Redesigning a nanobody against a YaeF/YiiX amidase

The surface covered by the nanobody consisted mostly of loops, mixing charged side chains and exposed backbone with prolines and a hydrophobic patch. It belonged to a permuted papain-like amidase of the YaeF/YiiX (C92) family from Chitinibacteraceae. All structures and binding outcomes described here were computed rather than measured.

Target sequence: MEGQVKRLSVKAGAAALMACACFLLYSVWTSRDDPSAEGALYQAIQQNSLPNGALIFRRGKGTEAGAVVIAERNGLWSHVGLIASGPHGVTVIHAVPAEEEGKPDVVKEDSLEYFLAKERATNAAVMRVKGVGEKEAETVVKAARRMIGMPFGIHPDAADAKGEIYCTTLVETAWKTAGIALTNQRDIINMPFVGGAYLLPDTLAASELLVPVSSKHTME

Starting nanobody: QVQLQESGGGLEQAGDSLRLSCAASGLTVKYYSMGWFRQAPGKEREFVAYISATSRYIYYTNSVKGRFTISRDNAKNTVYLQMNSLKPEDTAVYYCARVIGIPSGSGIPGAYYWGQGTQVTVSS

Backbone model:
Amino acid sequence: MEGQVKRLSVKAGAAALMACACFLLYSVWTSRDDPSAEGALYQAIQQNSLPNGALIFRRGKGTEAGAVVIAERNGLWSHVGLIASGPHGVTVIHAVPAEEEGKPDVVKEDSLEYFLAKERATNAAVMRVKGVGEKEAETVVKAARRMIGMPFGIHPDAADAKGEIYCTTLVETAWKTAGIALTNQRDIINMPFVGGAYLLPDTLAASELLVPVSSKHTME
Amino acid sequence: QVQLQESGGGLEQAGDSLRLSCAASGLTVKYYSMGWFRQAPGKEREFVAYISATSRYIYYTNSVKGRFTISRDNAKNTVYLQMNSLKPEDTAVYYCARVIGIPSGSGIPGAYYWGQGTQVTVSS
């Protein structure tokens, strides 16, 4: 249907024709937005404000999608990480099983581009914690960085359990250092010997303290 | 290349004890949750025992609780299954694996790097 965008001259009423051309380019671009398109998710996410301490959720294809007391069917999100923004770019701190052979199952810090590569993510959303300033957010990022290297493990809540952490409890624990409990909700799993209270990504994403981030183009 | 090598199986009588070993290469076991699984003839592979990376979380299937003990020796890069009070129902090929998720009692999607297994046979 949309065959090509024609170049328009200023002399031919270019204002109206330029608006049509921009709409056509936008339409072509969005129809090319195949889930397998390289870099499309990363590019889309980068159009937003990505403040320190924000949560980034992804729906995965990889190893975390297979890590699975958690794969309640119909879940939107399989994984979550913590945004760290600095002068040298945006990274994600997250507790995740190894994403490359031979690497450990640990808390690590990846570039946003790596986190959102098409091998690892089909969808993503970024949520900020409402009502917090930059100092709280920096405290949270610092706390998450201190957890880098902790072993990954998915376990029910326990009063005496420490030393292993999974994606949701990493971000929850980091925010608790700023005095903020992201949610009081838990997912009760009734299974032999592994039953208990877990925090799944969809339940964390539903927190009333989380709101979508704004586009970078909201003001100036 | 990651490899897990099970050993220590054999023919035992009911009531005997046996220790299985799972030696790892290409991965450092202290960074992983590990598990033992077994497959009896004509049956699906089933969960037996789990130990978390820090050893703080240890789970067993109900039929082996109180008789089997999973442990690890990180200096030897090895995971063990001590099997006491063996029963003929324990007859199976035993496998170790890296476990990402929590074992459910059926074949577990998050178990990786399966070894070839070691046969345990318990006669009455």

Residues were numbered sequentially along each chain, without an antibody numbering scheme. Of the nanobody's binding loops, CDR1 lay against target Pro104, CDR2 spanned target His155 and Glu164, and CDR3 reached target Pro97 and Tyr198. Every change was made to the best nanobody so far, called the working design.

The first mutant had phenylalanine in place of Ile100, leucine in place of Ile102 and asparagine in place of Tyr113, all in CDR3. On the target, Ile100 had touched Ala67 and Pro97, Ile102 had lain among Val69, Ile154, Val194 and Tyr198, and Tyr113 had grazed Glu101 and Gly102. The mutant was predicted to bind better and became the working design. Phe100 met target Glu64 and Pro97, Leu102 kept target Ile154 and Tyr198, and Asn113 made no lasting contact. These contacts did not explain the gain.

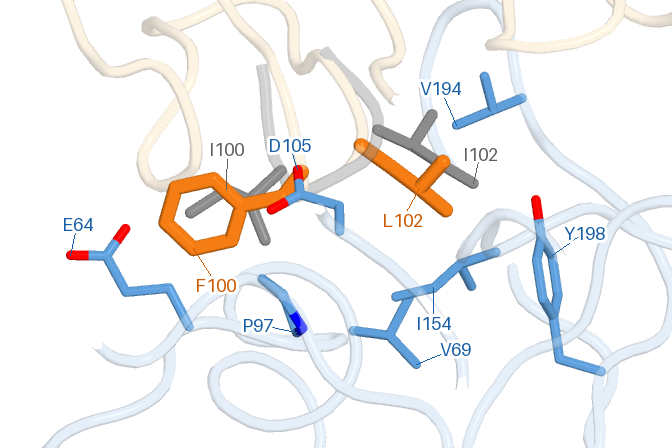
Phenylalanine in place of Ile100 and leucine in place of Ile102, with old side chains gray, new ones orange, and target residues including Pro97 and Tyr198 blue. Only one of the repeated predictions is pictured each time, with dashes for its possible hydrogen bonds; some don't hold up in repeat predictions, and the text doesn't count them.

Next came leucine in place of Tyr32 in CDR1, with tyrosine in place of Leu102 and arginine in place of Pro109 in CDR3. Tyr32 had hydrogen-bonded to the target's Lys103 backbone and rested on its Pro104 and Asp105. Leu102 had touched target Ile154 and Tyr198, while Pro109 had no steady partner. Predicted affinity fell sharply, and the nanobody could not be placed reliably. A lost hydrogen bond or crowding at position 102 may have contributed.

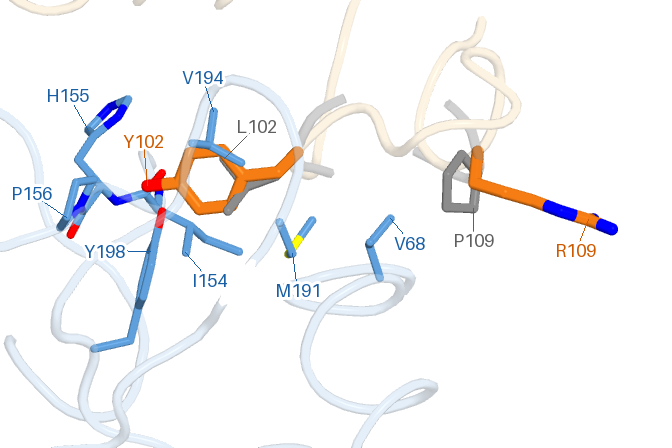
Tyrosine in place of Leu102 and arginine in place of Pro109, overlaid on the earlier pose, with target Ile154 and Tyr198.

Isoleucine in place of Phe100 removed the ring lying on target Glu64 and Pro97. The computed verdict was neutral, and Phe100 stayed. Ile100 still touched target Pro97, and binder Asn62 gained contact with target Phe193. Either hydrophobic side chain apparently sufficed beside the proline.

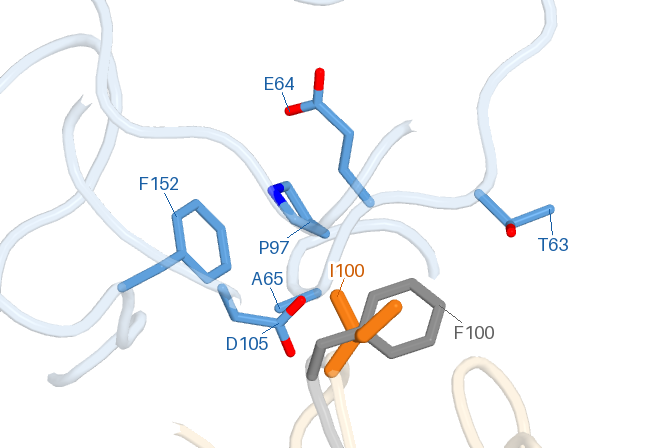
Isoleucine in place of Phe100, with target Glu64 and Pro97.

Aspartate in place of Tyr31 altered the CDR1 residue resting on target Pro104. It produced far looser predicted binding than the working design, with no dependable pose. Aromatic rings stack well on proline, and a short, charged carboxylate was probably a poor substitute.

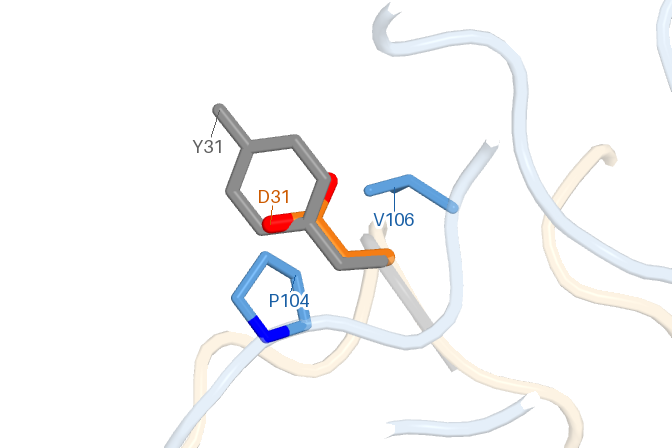
Aspartate in place of Tyr31, overlaid on the earlier pose, with target Pro104 and Val106.

Arginine in place of Tyr31 was combined with glutamine in place of Ser52 and isoleucine in place of Tyr59, the latter two in CDR2. On the target, Tyr31 had covered Pro104, Ser52 had hydrogen-bonded to Glu164, and Tyr59 had hydrogen-bonded to His155 and touched Val194. The result was modelled as a much looser binder, its position uncertain. Losing any of those interactions could have been responsible.

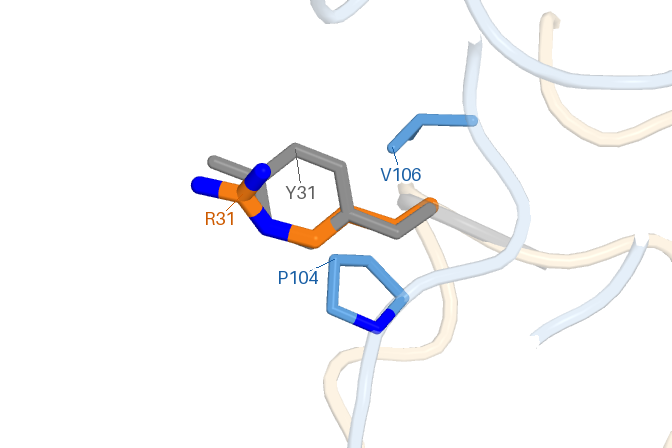
Arginine in place of Tyr31, overlaid on the earlier pose, with target Pro104 and Val106.

Another mutant had histidine in place of Tyr31, glutamine in place of Tyr57 in CDR2 and isoleucine in place of Gly105 in CDR3. The tyrosines had touched target Pro104 and His155 respectively, and the glycine had no regular partner. The prediction pointed to an affinity loss. His31 stayed on target Pro104, and Ile105 remained unengaged. Gln57 touched the target's His155 and Ala159 through Ala161, hydrogen-bonding to its Asp160 backbone. The added contacts left the decline unexplained.

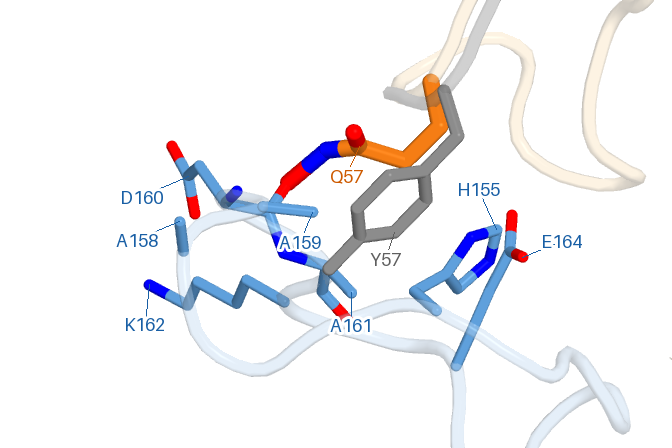
Glutamine in place of Tyr57, with target His155, Ala159, Asp160 and Ala161.

Histidine in place of Phe100 exchanged the ring beside target Glu64 and Pro97. This mutant was predicted to bind worse. His100 touched target Thr63, Pro97 and Phe152 and hydrogen-bonded to that threonine's backbone. Since isoleucine and phenylalanine both served here, the new bond perhaps failed to repay the cost of stripping water from a polar ring.

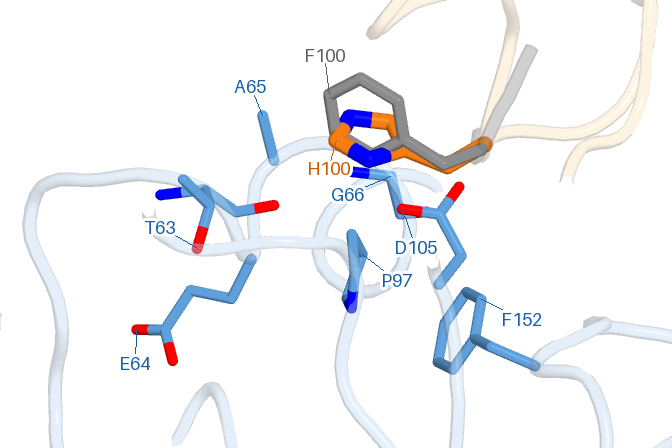
Histidine in place of Phe100, with target Thr63, Pro97 and Phe152.

Lysine in place of Tyr57 changed a side chain that had leaned on target His155. A large loss of predicted affinity followed, and no trustworthy pose emerged. A long, positively charged side chain may have been unwelcome near target His155 and Lys162, despite the target's nearby Glu164.

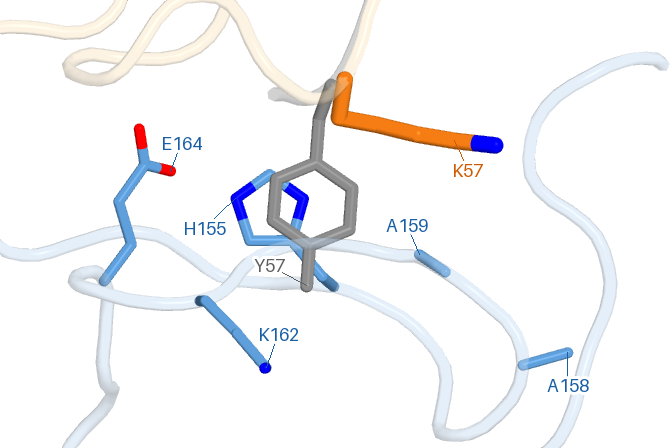
Lysine in place of Tyr57, with target His155, Lys162 and Glu164.

Glutamine in place of Arg56 and valine in place of Tyr57, both in CDR2, came with arginine in place of Tyr112 in CDR3. Arg56 had touched target Lys162 and hydrogen-bonded to its backbone, Tyr57 had met target His155, and Tyr112 had no stable contact. The computed verdict was favorable, and all three changes entered the working design. Gln56 kept the backbone bond and touched target Ala161, Val57 stayed on target His155, and Arg112 found no steady partner. Removing a positive charge beside the target lysine may have helped, but no change was tested alone.

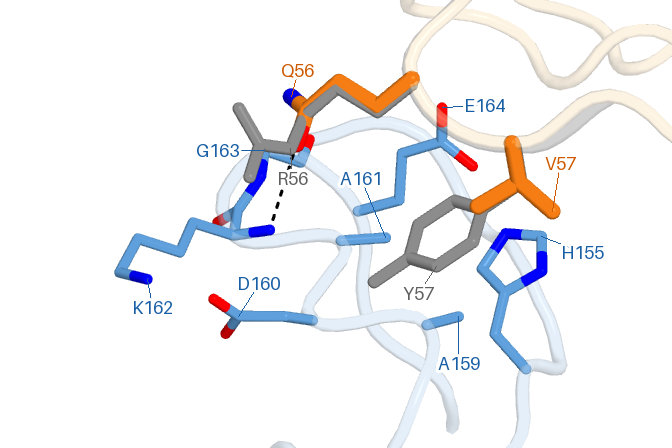
Glutamine in place of Arg56 and valine in place of Tyr57, with target His155, Ala161 and Lys162.

CDR1 then received glutamine in place of Gly26, arginine in place of Tyr31 and asparagine in place of Tyr32. The glycine had skimmed target Gly102, and the tyrosines had held target Lys103 through Asp105. The changes produced far looser predicted binding, without a credible pose. Removing both rings from around target Pro104 was a plausible cause.

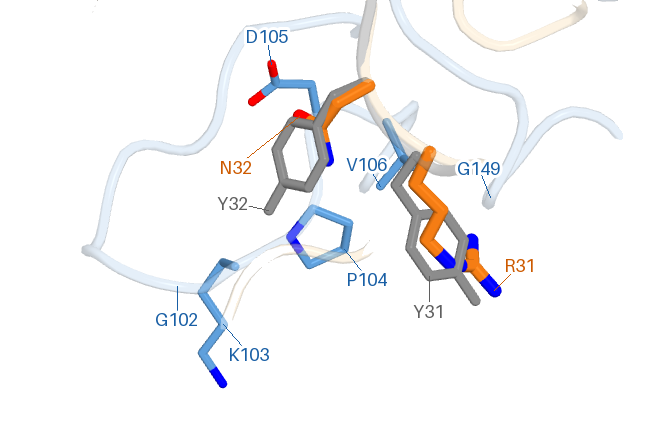
Arginine in place of Tyr31 and asparagine in place of Tyr32, overlaid on the earlier pose, with target Lys103, Pro104 and Asp105.

Arginine in place of Tyr32 was joined by two CDR2 changes, asparagine in place of Thr54 and arginine in place of Gln56. On the target, Tyr32 had held Lys103 through Asp105, and Gln56 had met Ala161 and the Lys162 backbone. Thr54 had touched target Gly163 and hydrogen-bonded to target Glu164 through its own backbone and side chain. The mutant was modelled as a much weaker binder and could not be positioned with confidence. Because earlier designs had tolerated Arg56, suspicion fell mainly on the other two changes.

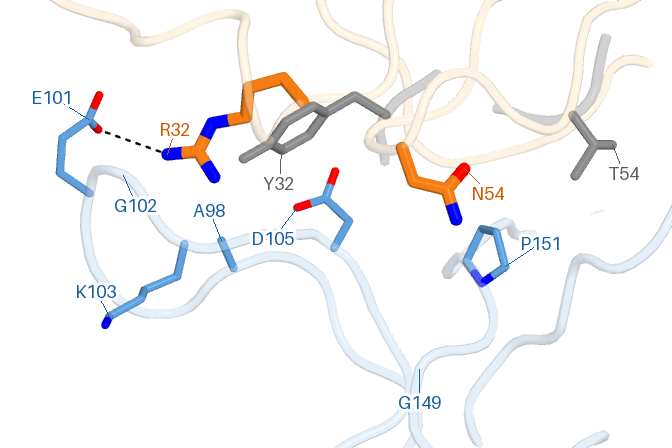
Arginine in place of Tyr32 and asparagine in place of Thr54, with target Lys103, Asp105 and Pro151.

Tryptophan in place of Tyr59 enlarged a CDR2 ring that by then lay on target Phe193 and Val194. The prediction indicated an affinity gain, and the change joined the working design. Trp59 spanned target His155, Pro156 and Val194. Binder Tyr50 gained a hydrogen bond to target His155, while binder Leu102 lost contact with target Ile154. The broader ring probably bridged the two target loops more effectively.

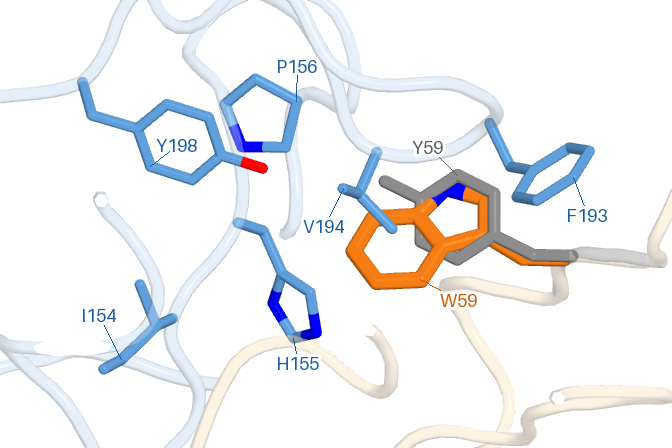
Tryptophan in place of Tyr59, with target His155, Pro156, Phe193 and Val194.

Glutamate in place of Tyr50 replaced the CDR2 residue that both pressed against and hydrogen-bonded to target His155. The mutant was predicted to bind far worse, and its placement was unresolved. Glutamate can pair with histidine, but here it likely sacrificed ring packing and put charge in a sheltered spot.

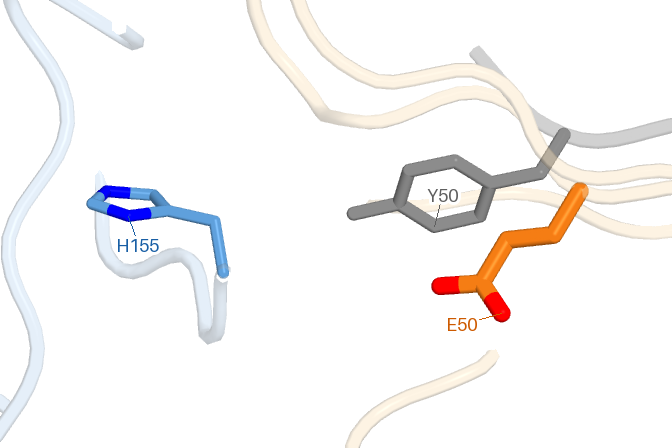
Glutamate in place of Tyr50, with target His155.

Lysine in place of Gly26, valine in place of Tyr31 and glycine in place of Ser52 came together. On the target, the old residues had respectively brushed Gly102, covered Pro104 and hydrogen-bonded to Glu164. Predicted affinity dropped steeply, leaving no reliable pose. Losing the ring and the serine hydroxyl may have loosened CDR1 and CDR2 at once.

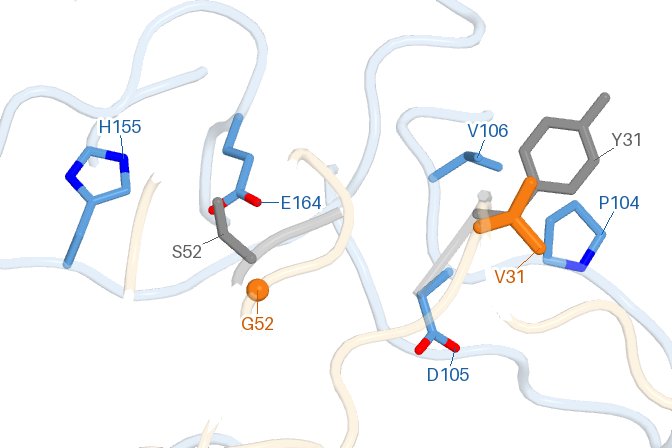
Valine in place of Tyr31 and glycine in place of Ser52, with target Pro104 and Glu164.

Threonine in place of Trp59 shortened the side chain lying across target His155, Pro156 and Val194. The computed verdict was strongly unfavorable. Thr59 touched only target Phe193. Binder Leu102 regained target Ile154, but binder Gln56 lost a hydrogen bond to the target's Gly163 backbone. Threonine was presumably too small to bridge the loops.

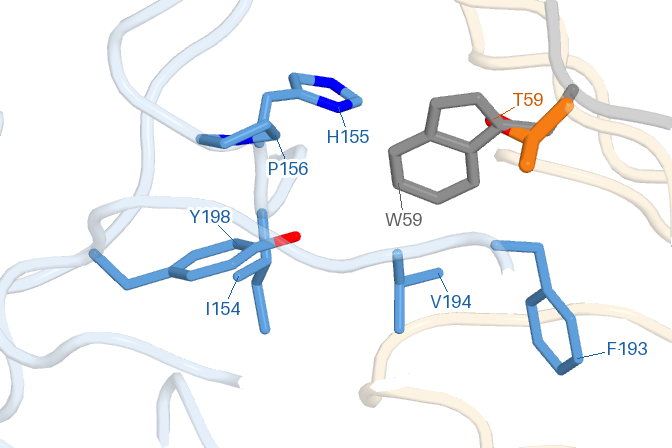
Threonine in place of Trp59, with target His155, Pro156, Phe193 and Val194.

The best design overall carried forward Gln56, Val57, Trp59, Phe100, Leu102, Arg112 and Asn113. It was predicted to bind far better than the starting nanobody, through a confidently modelled interface.

Final nanobody: QVQLQESGGGLEQAGDSLRLSCAASGLTVKYYSMGWFRQAPGKEREFVAYISATSQVIWYTNSVKGRFTISRDNAKNTVYLQMNSLKPEDTAVYYCARVFGLPSGSGIPGARNWGQGTQVTVSS

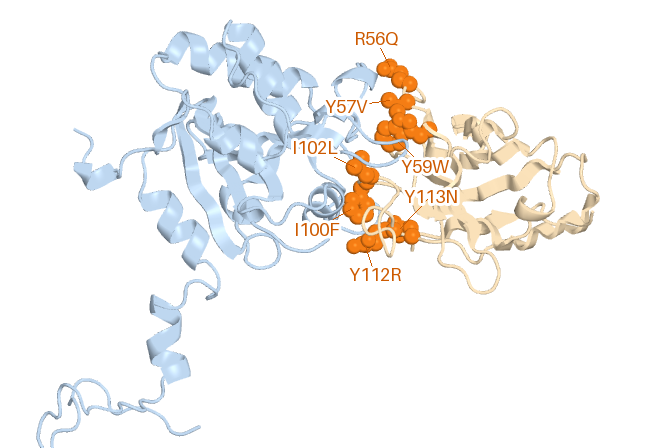
The whole final complex, with the target pale blue, the binder pale orange and side chains that differ from the start as orange spheres.

The predictions favored aromatic binder residues against the target's prolines and histidine: Tyr31 on target Pro104, Tyr50 on target His155, and Trp59 across target His155, Pro156 and Val194. Single changes supported each of these, along with hydrophobic phenylalanine or isoleucine at position 100. The evidence for keeping Tyr32 by target Lys103, the small hydroxyl residues Ser52 and Thr54 at target Glu164, neutral Gln56 and Val57, and aliphatic Leu102 by target Tyr198 came from combined changes and was less certain. Binder Arg98, salt-bridged to target Asp105, and binder Phe47, against target Phe193, persisted but were never varied. The predictions argued against acidic residues at binder positions 31 and 50, lysine at 57, a small side chain at 59 and histidine at 100, even though that histidine added a hydrogen bond.